User: How can a helical binder cover a site that mixes greasy side chains with charges and exposed backbone? The target is a nuclear transport factor 2 family protein from Actinomycetota, and the design is a 94-residue minibinder.

Target: MGDAAREVENLLYRYAEAIDAGDFDAVGALFKHGRICSEGPEGPVTIAQGAAAIGGFYRDLVMTYDDGTPRTRHVTTNAIVTVDEDSASATSRSSYTVFQQVGERPIEPIVIGRYADTFHRIEGEWWFDARVFSVDLKGDLSRHLRG

Starting binder: NPALDQLEKDVFNFKLHVRAVIVQLDKGDPADRAAIRRLYGFIRQLQAIVDEGFRTGDAARARREFVAVHRKALKLIADHAAERARQEAIRTGQ

Here is the predicted structure of the unmutated complex.
């Protein structure tokens, strides 16, 4: 059960698990050898690189509540993973949907988008190389992301 | 209105970039304080441009205002980085 495609797909889920737990150091750690980018008009733009910068970026951006979490569930779907064994690299295209429940509000979808990810294997272990995210459908992010 | 929707996405993405720069600068050094303050100001301006665009429906004006703030923010970032590099050269006895 340890094939490369499974290991890469698990990184997608570890990201979702870490951010939903409010564990921003764990989010950053996934990118010890990588970077996060957002989609821009002239292609992807790097936001932050490396564990400390990415952990700090998420900690500054993401609101947390009394239980230490952002009260979210990041749901990752439709992952198309491709592994290139010769170059020790991989890619994934996936969708994400974030649900949130804060205070007396109902559970609600707050954003839907896509990830375009690349991965590389370093010393036998798979890591994110780059995550490019884009926003397709925007709900109410005001209780999740600091303005 | 598709033009306003696209503006909102472009502003969202650029605000993330500006916020990432703030996080990198915000290490307690007084030399960065003014730049950080101005960058937060740009974040507020960017959100106000989007809000006004949706209120009025004037996508073209909103886009022009975004382009102007985008340019100013990038210039501030570049100018501050150059000034900090100059200060570092002096500090190291160069």
């Amino acid at each position: 059960m340890g094939d490369a495609a499974r290991e890469v797909e698990n990184l997608l889920y570890r990201y979702a698990e870490a951010i939903d737990a409010g564990d921003f150091d764990a989010v950053g750690a996934l990118f010890k050898h990588g970077r996060i980018c957002s989609e821009g008009p002239e292609g992807p733009v790097t936001i932050a690189q490396g564990a400390a910068a990415i952990g700090g970026f998420y900690r500054d951006l993401v609101m947390t509540y009394d239980d230490g979490t952002p009260r979210t569930r990041h749901v990752t779907t439709n992952a198309i993973v491709t592994v290139d064994e010769d170059s020790a690299s991989a890619t994934s295209r996936s969708s994400y949907t974030v649900f949130q429940q804060v205070g007396e509000r109902p559970i609600e979808p707050i954003v839907i988008g896509r990830y375009a990810d690349t991965f590389h294997r370093i010393e036998g272990e798979w890591w994110f190389d780059a995550r490019v995210f884009s926003v397709d459908l925007k709900g109410d992010l005001s209780r999740h992301l600091r303005g | 209105n598709p033009a306003l929707d696209q503006l909102e996405k472009d502003v969202f993405n650029f605000k993330l970039h500006v916020r990432a720069v703030i996080v990198q600068l915000d290490k307690g050094d007084p030399a960065d304080r003014a730049a950080i303050r101005r960058l937060y100001g740009f974040i507020r301006q960017l959100q106000a441009i989007v809000d006004e665009g949706f209120r009025t429906g004037d996508a073209a004006r909103a886009r022009r205002e975004f382009v102007a703030v985008h340019r100013k923010a990038l210039k501030l970032i570049a100018d501050h980085a150059a000034e900090r590099a100059r200060q570092e050269a002096i500090r190291t006895g160069q």

Model: It must bury nonpolar surface while finding partners for polar groups that lose their water. All structures and binding outcomes here are computed, not measured.

User: How does K9F + L16V + R19F change binding?

Model: It is predicted to erode binding severely. In the starting binder's first helix, K9 hydrogen-bonds to the target's D136 backbone, L16 nestles against target I47, F57, L61 and F133, and R19 forms a salt bridge with target D60. The mutant cannot be placed reliably, so its contacts are unknown.

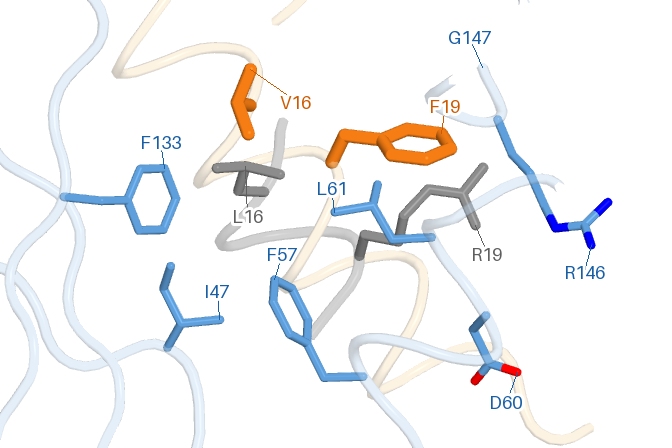
R19F and L16V near target F57, D60 and L61, with old side chains gray, new ones orange and target residues blue. The close-ups each come from a single predicted structure, whose polar contacts are dashed; only those that persist from model to model count as bonds in the text.

User: Characterise the effect of V23H + Y40K + G41A on the starting binder.

Model: Unfavourable: predicted binding suffers. H23 keeps valine's contacts with target G56, F57 and D60 and adds a hydrogen bond to D60, while binder R19 loses its salt bridge there, perhaps through competition. Neither new residue in the second helix makes steady contact.

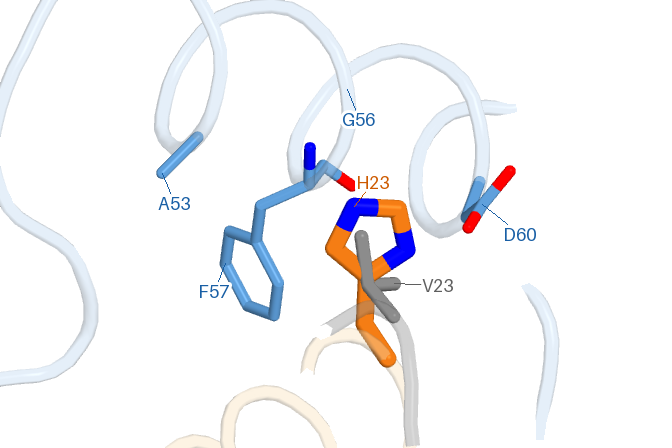
V23H beside target G56, F57 and D60.

User: Is E8W + K9V + Q24I likely to hurt the interaction?

Model: Yes, it is expected to. W8 lies against target V135, K138 and L141 but gives up the K138 salt bridge. V9 loses the bond to target D136, and position 24 stays disengaged. The added nonpolar contact may not repay those polar losses.

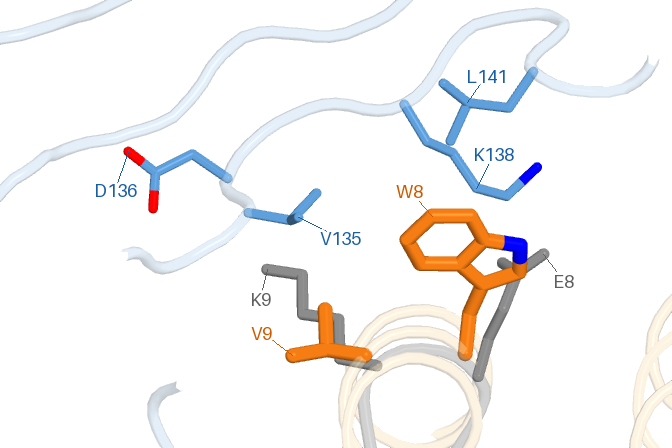
E8W and K9V near target V135, D136 and K138.

User: How does E8D + L16P + R19K change binding?

Model: It greatly boosts predicted binding and becomes the running best. D8 keeps the salt bridge to target K138, P16 trades leucine's hydrophobic contacts for target L145, and K19 loses the bridge to target D60. The binder shifts, bringing its D10 against target G40 and P41. Proline usually strains a helix, and these contacts do not readily explain the gain.

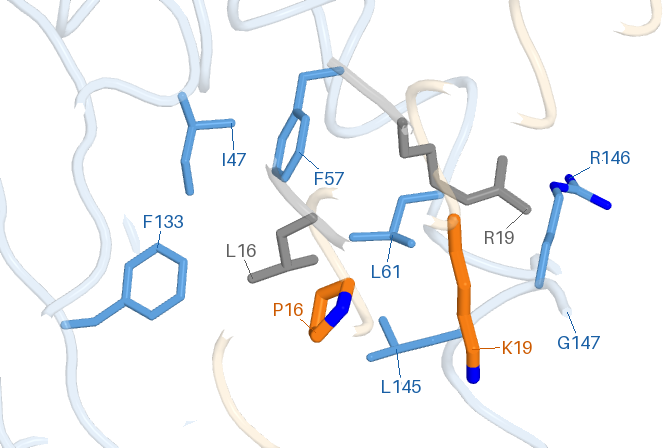
L16P and R19K near target F57, L61, L145 and R146.

User: What is the effect of adding L7V + N13Q + A20L?

Model: Very unfavourable: modelled binding suffers badly. Q13 adds hydrogen bonds to target S38 and V135, L20 reaches target D60 as well as F57, and position 7 stays out of contact. However, binder D10 leaves the target loop and binder K27 loses a salt bridge to target D60. The larger side chains may disturb the helix's seating.

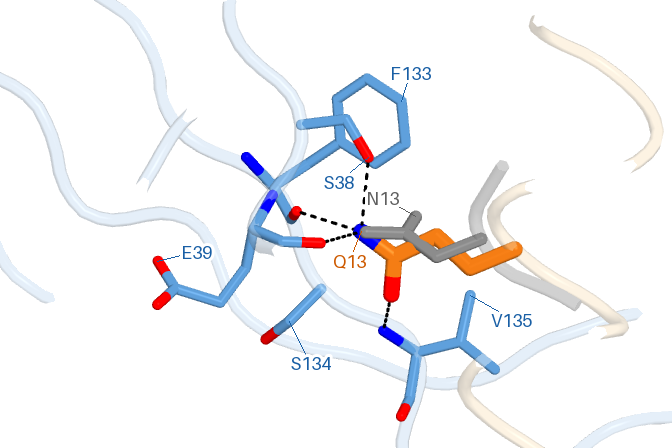
N13Q beside target S38, E39, F133 and V135.

User: Is F12V + N13T + H17L likely to hurt?

Model: Yes, the predicted loss is large. In the running best, F12 covers target V135, K138 and L141, N13 bonds to the backbone of target E39 and F133, and H17 rests on target I47. No dependable binding arrangement emerges for the mutant, so the cause is unresolved.

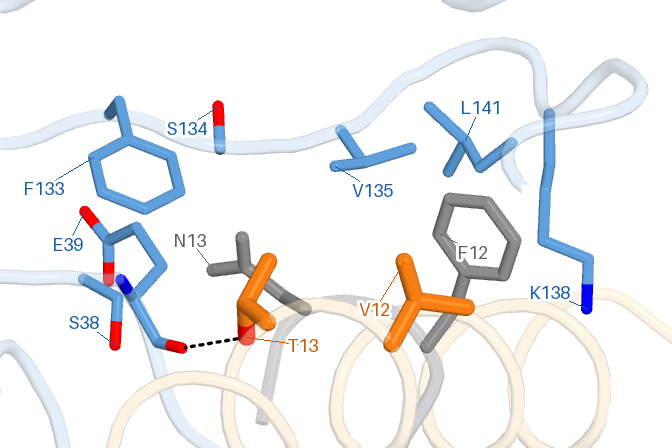
N13T and F12V near target E39, F133, V135 and L141.

User: What does N13W + V67W + L74W do to binding?

Model: It sharply erodes computed binding. W13 exchanges backbone hydrogen bonds for a largely nonpolar patch including target V111, F133 and L141. In the third helix, W67 loses target P41 and E42, while W74 spreads beyond target V45 to S38, P41 and I47. The binder shifts, plausibly to accommodate the bulk.

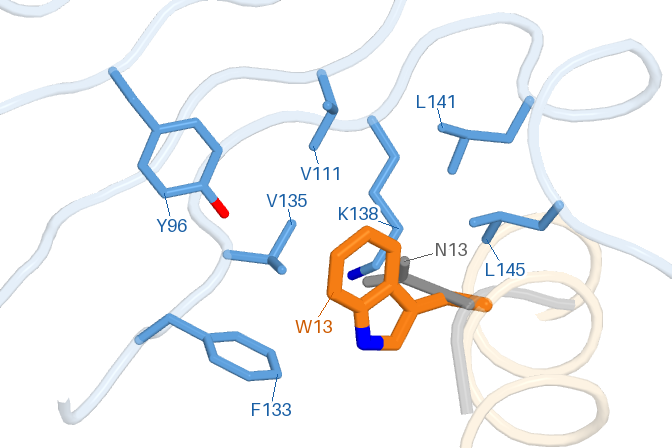
N13W near target V111, F133 and L141, with the old binder laid onto the new pose.

User: Characterise D10P + Q24M + F66V.

Model: Strongly unfavourable for predicted binding. Beforehand, binder D10 and F66 both lean on target P41, and Q24 grazes target D60. Disturbing the hold on that proline could matter, but the mutant's placement is too uncertain to tell.

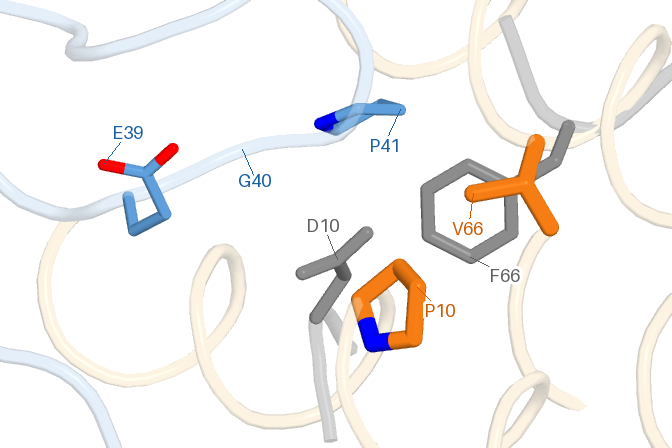
D10P and F66V near target G40 and P41, with the mutant laid onto the earlier pose.

User: Would N13Y + H17I + K19E help or hurt?

Model: It is predicted to hurt. Y13 touches target F133 and V135 without asparagine's backbone bonds, I17 moves from target I47 to F57, and E19 meets target G147. The binder shifts and its D10 leaves the target loop, suggesting a poorer overall fit.

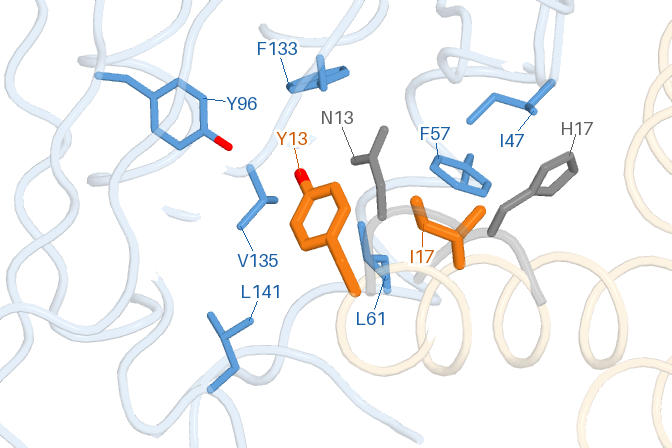
N13Y and H17I near target I47, F57, F133 and V135.

User: How does D10N + F12I + K19Y change binding?

Model: It leaves predicted binding about as is, and is not kept. N10 preserves contact with target G40 and P41. I12 retains target K138 but loses V135 and L141, while Y19 settles on target G147, which lysine only brushes. Together, these changes seem tolerable.

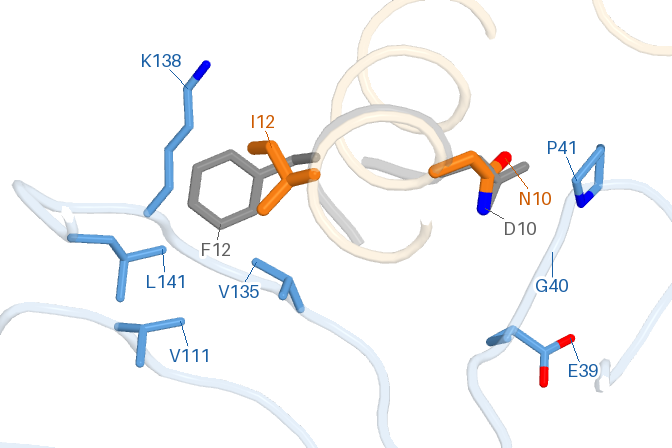
F12I and D10N near target G40, P41, V135 and K138.

User: Characterise D10Y + P16L + K19R.

Model: Very favourable: predicted binding improves greatly, making this the running best. Y10 extends the loop contact to target E39. Restored L16 meets target L61 and F133, and restored R19 forms a salt bridge with target D60 while bonding to the backbone of D60, R146 and G147. Arginine's branched tip suits several acceptors at once, and removing proline may steady the helix, but no mutation is isolated.

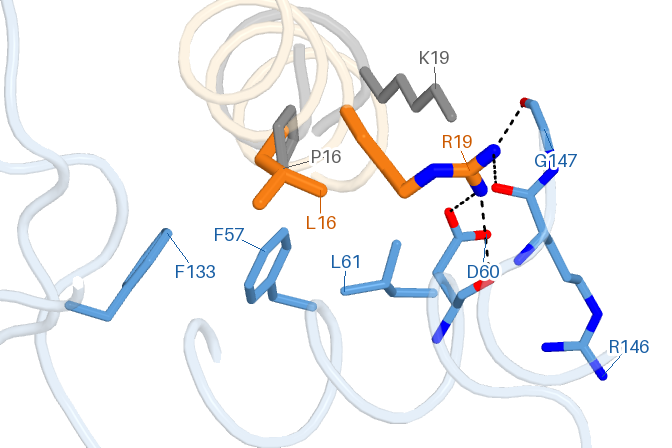
K19R and P16L near target D60, L61, F133 and G147, with the old binder laid onto the new pose.

User: Is Y10R + R19V + L74E likely to hurt that design?

Model: Yes, heavily, according to the prediction. R10 loses the target loop and E74 loses target V45. In the shifted complex, V19 still touches target F57, D60 and L61, but its side chain cannot supply arginine's polar bonds.

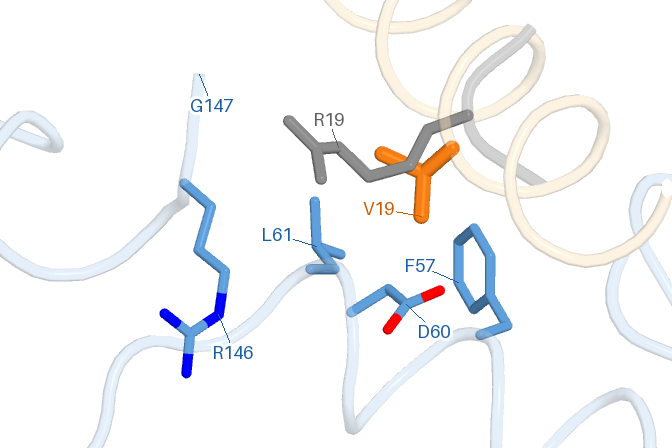
R19V near target F57, D60, L61 and R146.

User: How does N13D + R19E + R63I alter binding?

Model: It erodes modelled binding. D13 touches target E39 without the earlier backbone bond, and I63 loses arginine's bond to the target's P41 backbone. E19 puts negative charge beside target D60, probably turning attraction into repulsion.

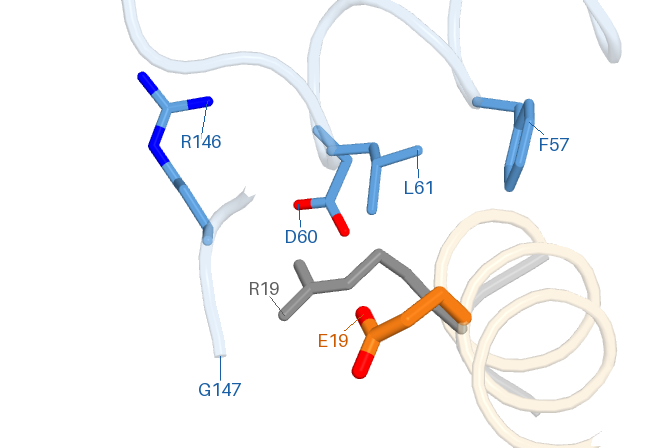
R19E near target D60, R146 and G147.

User: What is the effect of A35V + F42Y + Q94R?

Model: Neutral: predicted binding is essentially unaltered, and the running best stands. These positions, in the second helix and at the binder's tail, make no lasting target contact before or after.

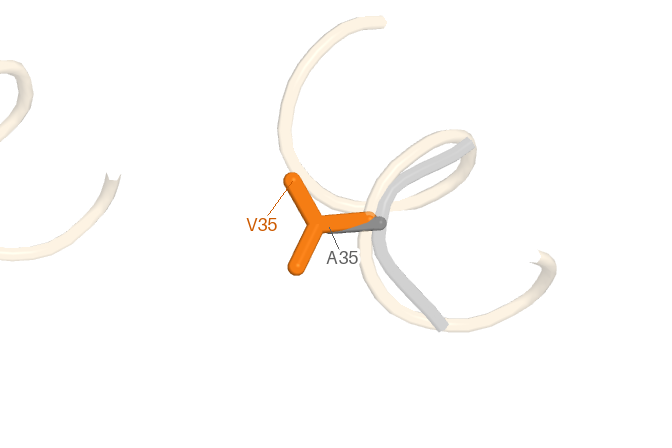
A35V, with no target residue close enough to be drawn.

User: Is K9H + V23K + R63I likely to hurt?

Model: Yes, a large loss is predicted. H9 keeps the backbone bond to target D136 and adds one to V135. But K23 moves from target D60 to G56, binder R19 no longer nestles against that aspartate, and I63 loses the bond to target P41. These losses may outweigh the extra bond.

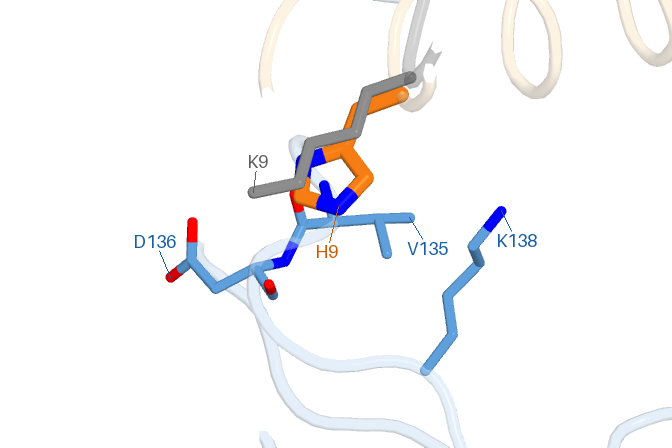
K9H beside target V135, D136 and K138.

User: Which design is best overall, and what does this target want?

Model: The predictions favour the D10Y + P16L + K19R mutant, far above the start. Since positions 16 and 19 revert, its net change is just E8D + D10Y, neither tested alone.

Final binder: NPALDQLDKYVFNFKLHVRAVIVQLDKGDPADRAAIRRLYGFIRQLQAIVDEGFRTGDAARARREFVAVHRKALKLIADHAAERARQEAIRTGQ

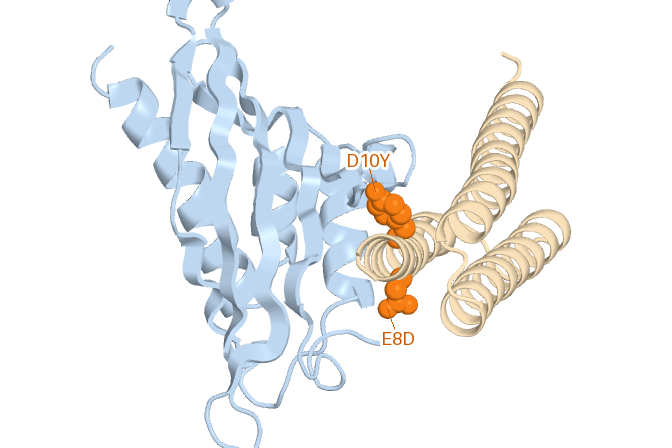
The final complex, with the target pale blue, the binder pale orange and the side chains changed by E8D + D10Y as orange spheres.

Along the binder's first helix, the predictions favour nonpolar F12, L16 and A20 against the target's hydrophobic surface, with H17 on target I47 and V23 beside target D60. Polar anchors accompany them: K9 and N13 for the backbone of target D136 and E39, and R19 for target D60 and the target's tail. Binder Y10, R63, F66, V67 and H70 surround target P41, while binder R71 pairs with target E42 and binder L74 covers target V45.

The predictions discourage replacing binder N13, placing an acid at position 19, or putting larger polar residues at 23. These lessons come from combined mutations, so each is tentative, and extra contacts at one position are no guarantee of better predicted binding.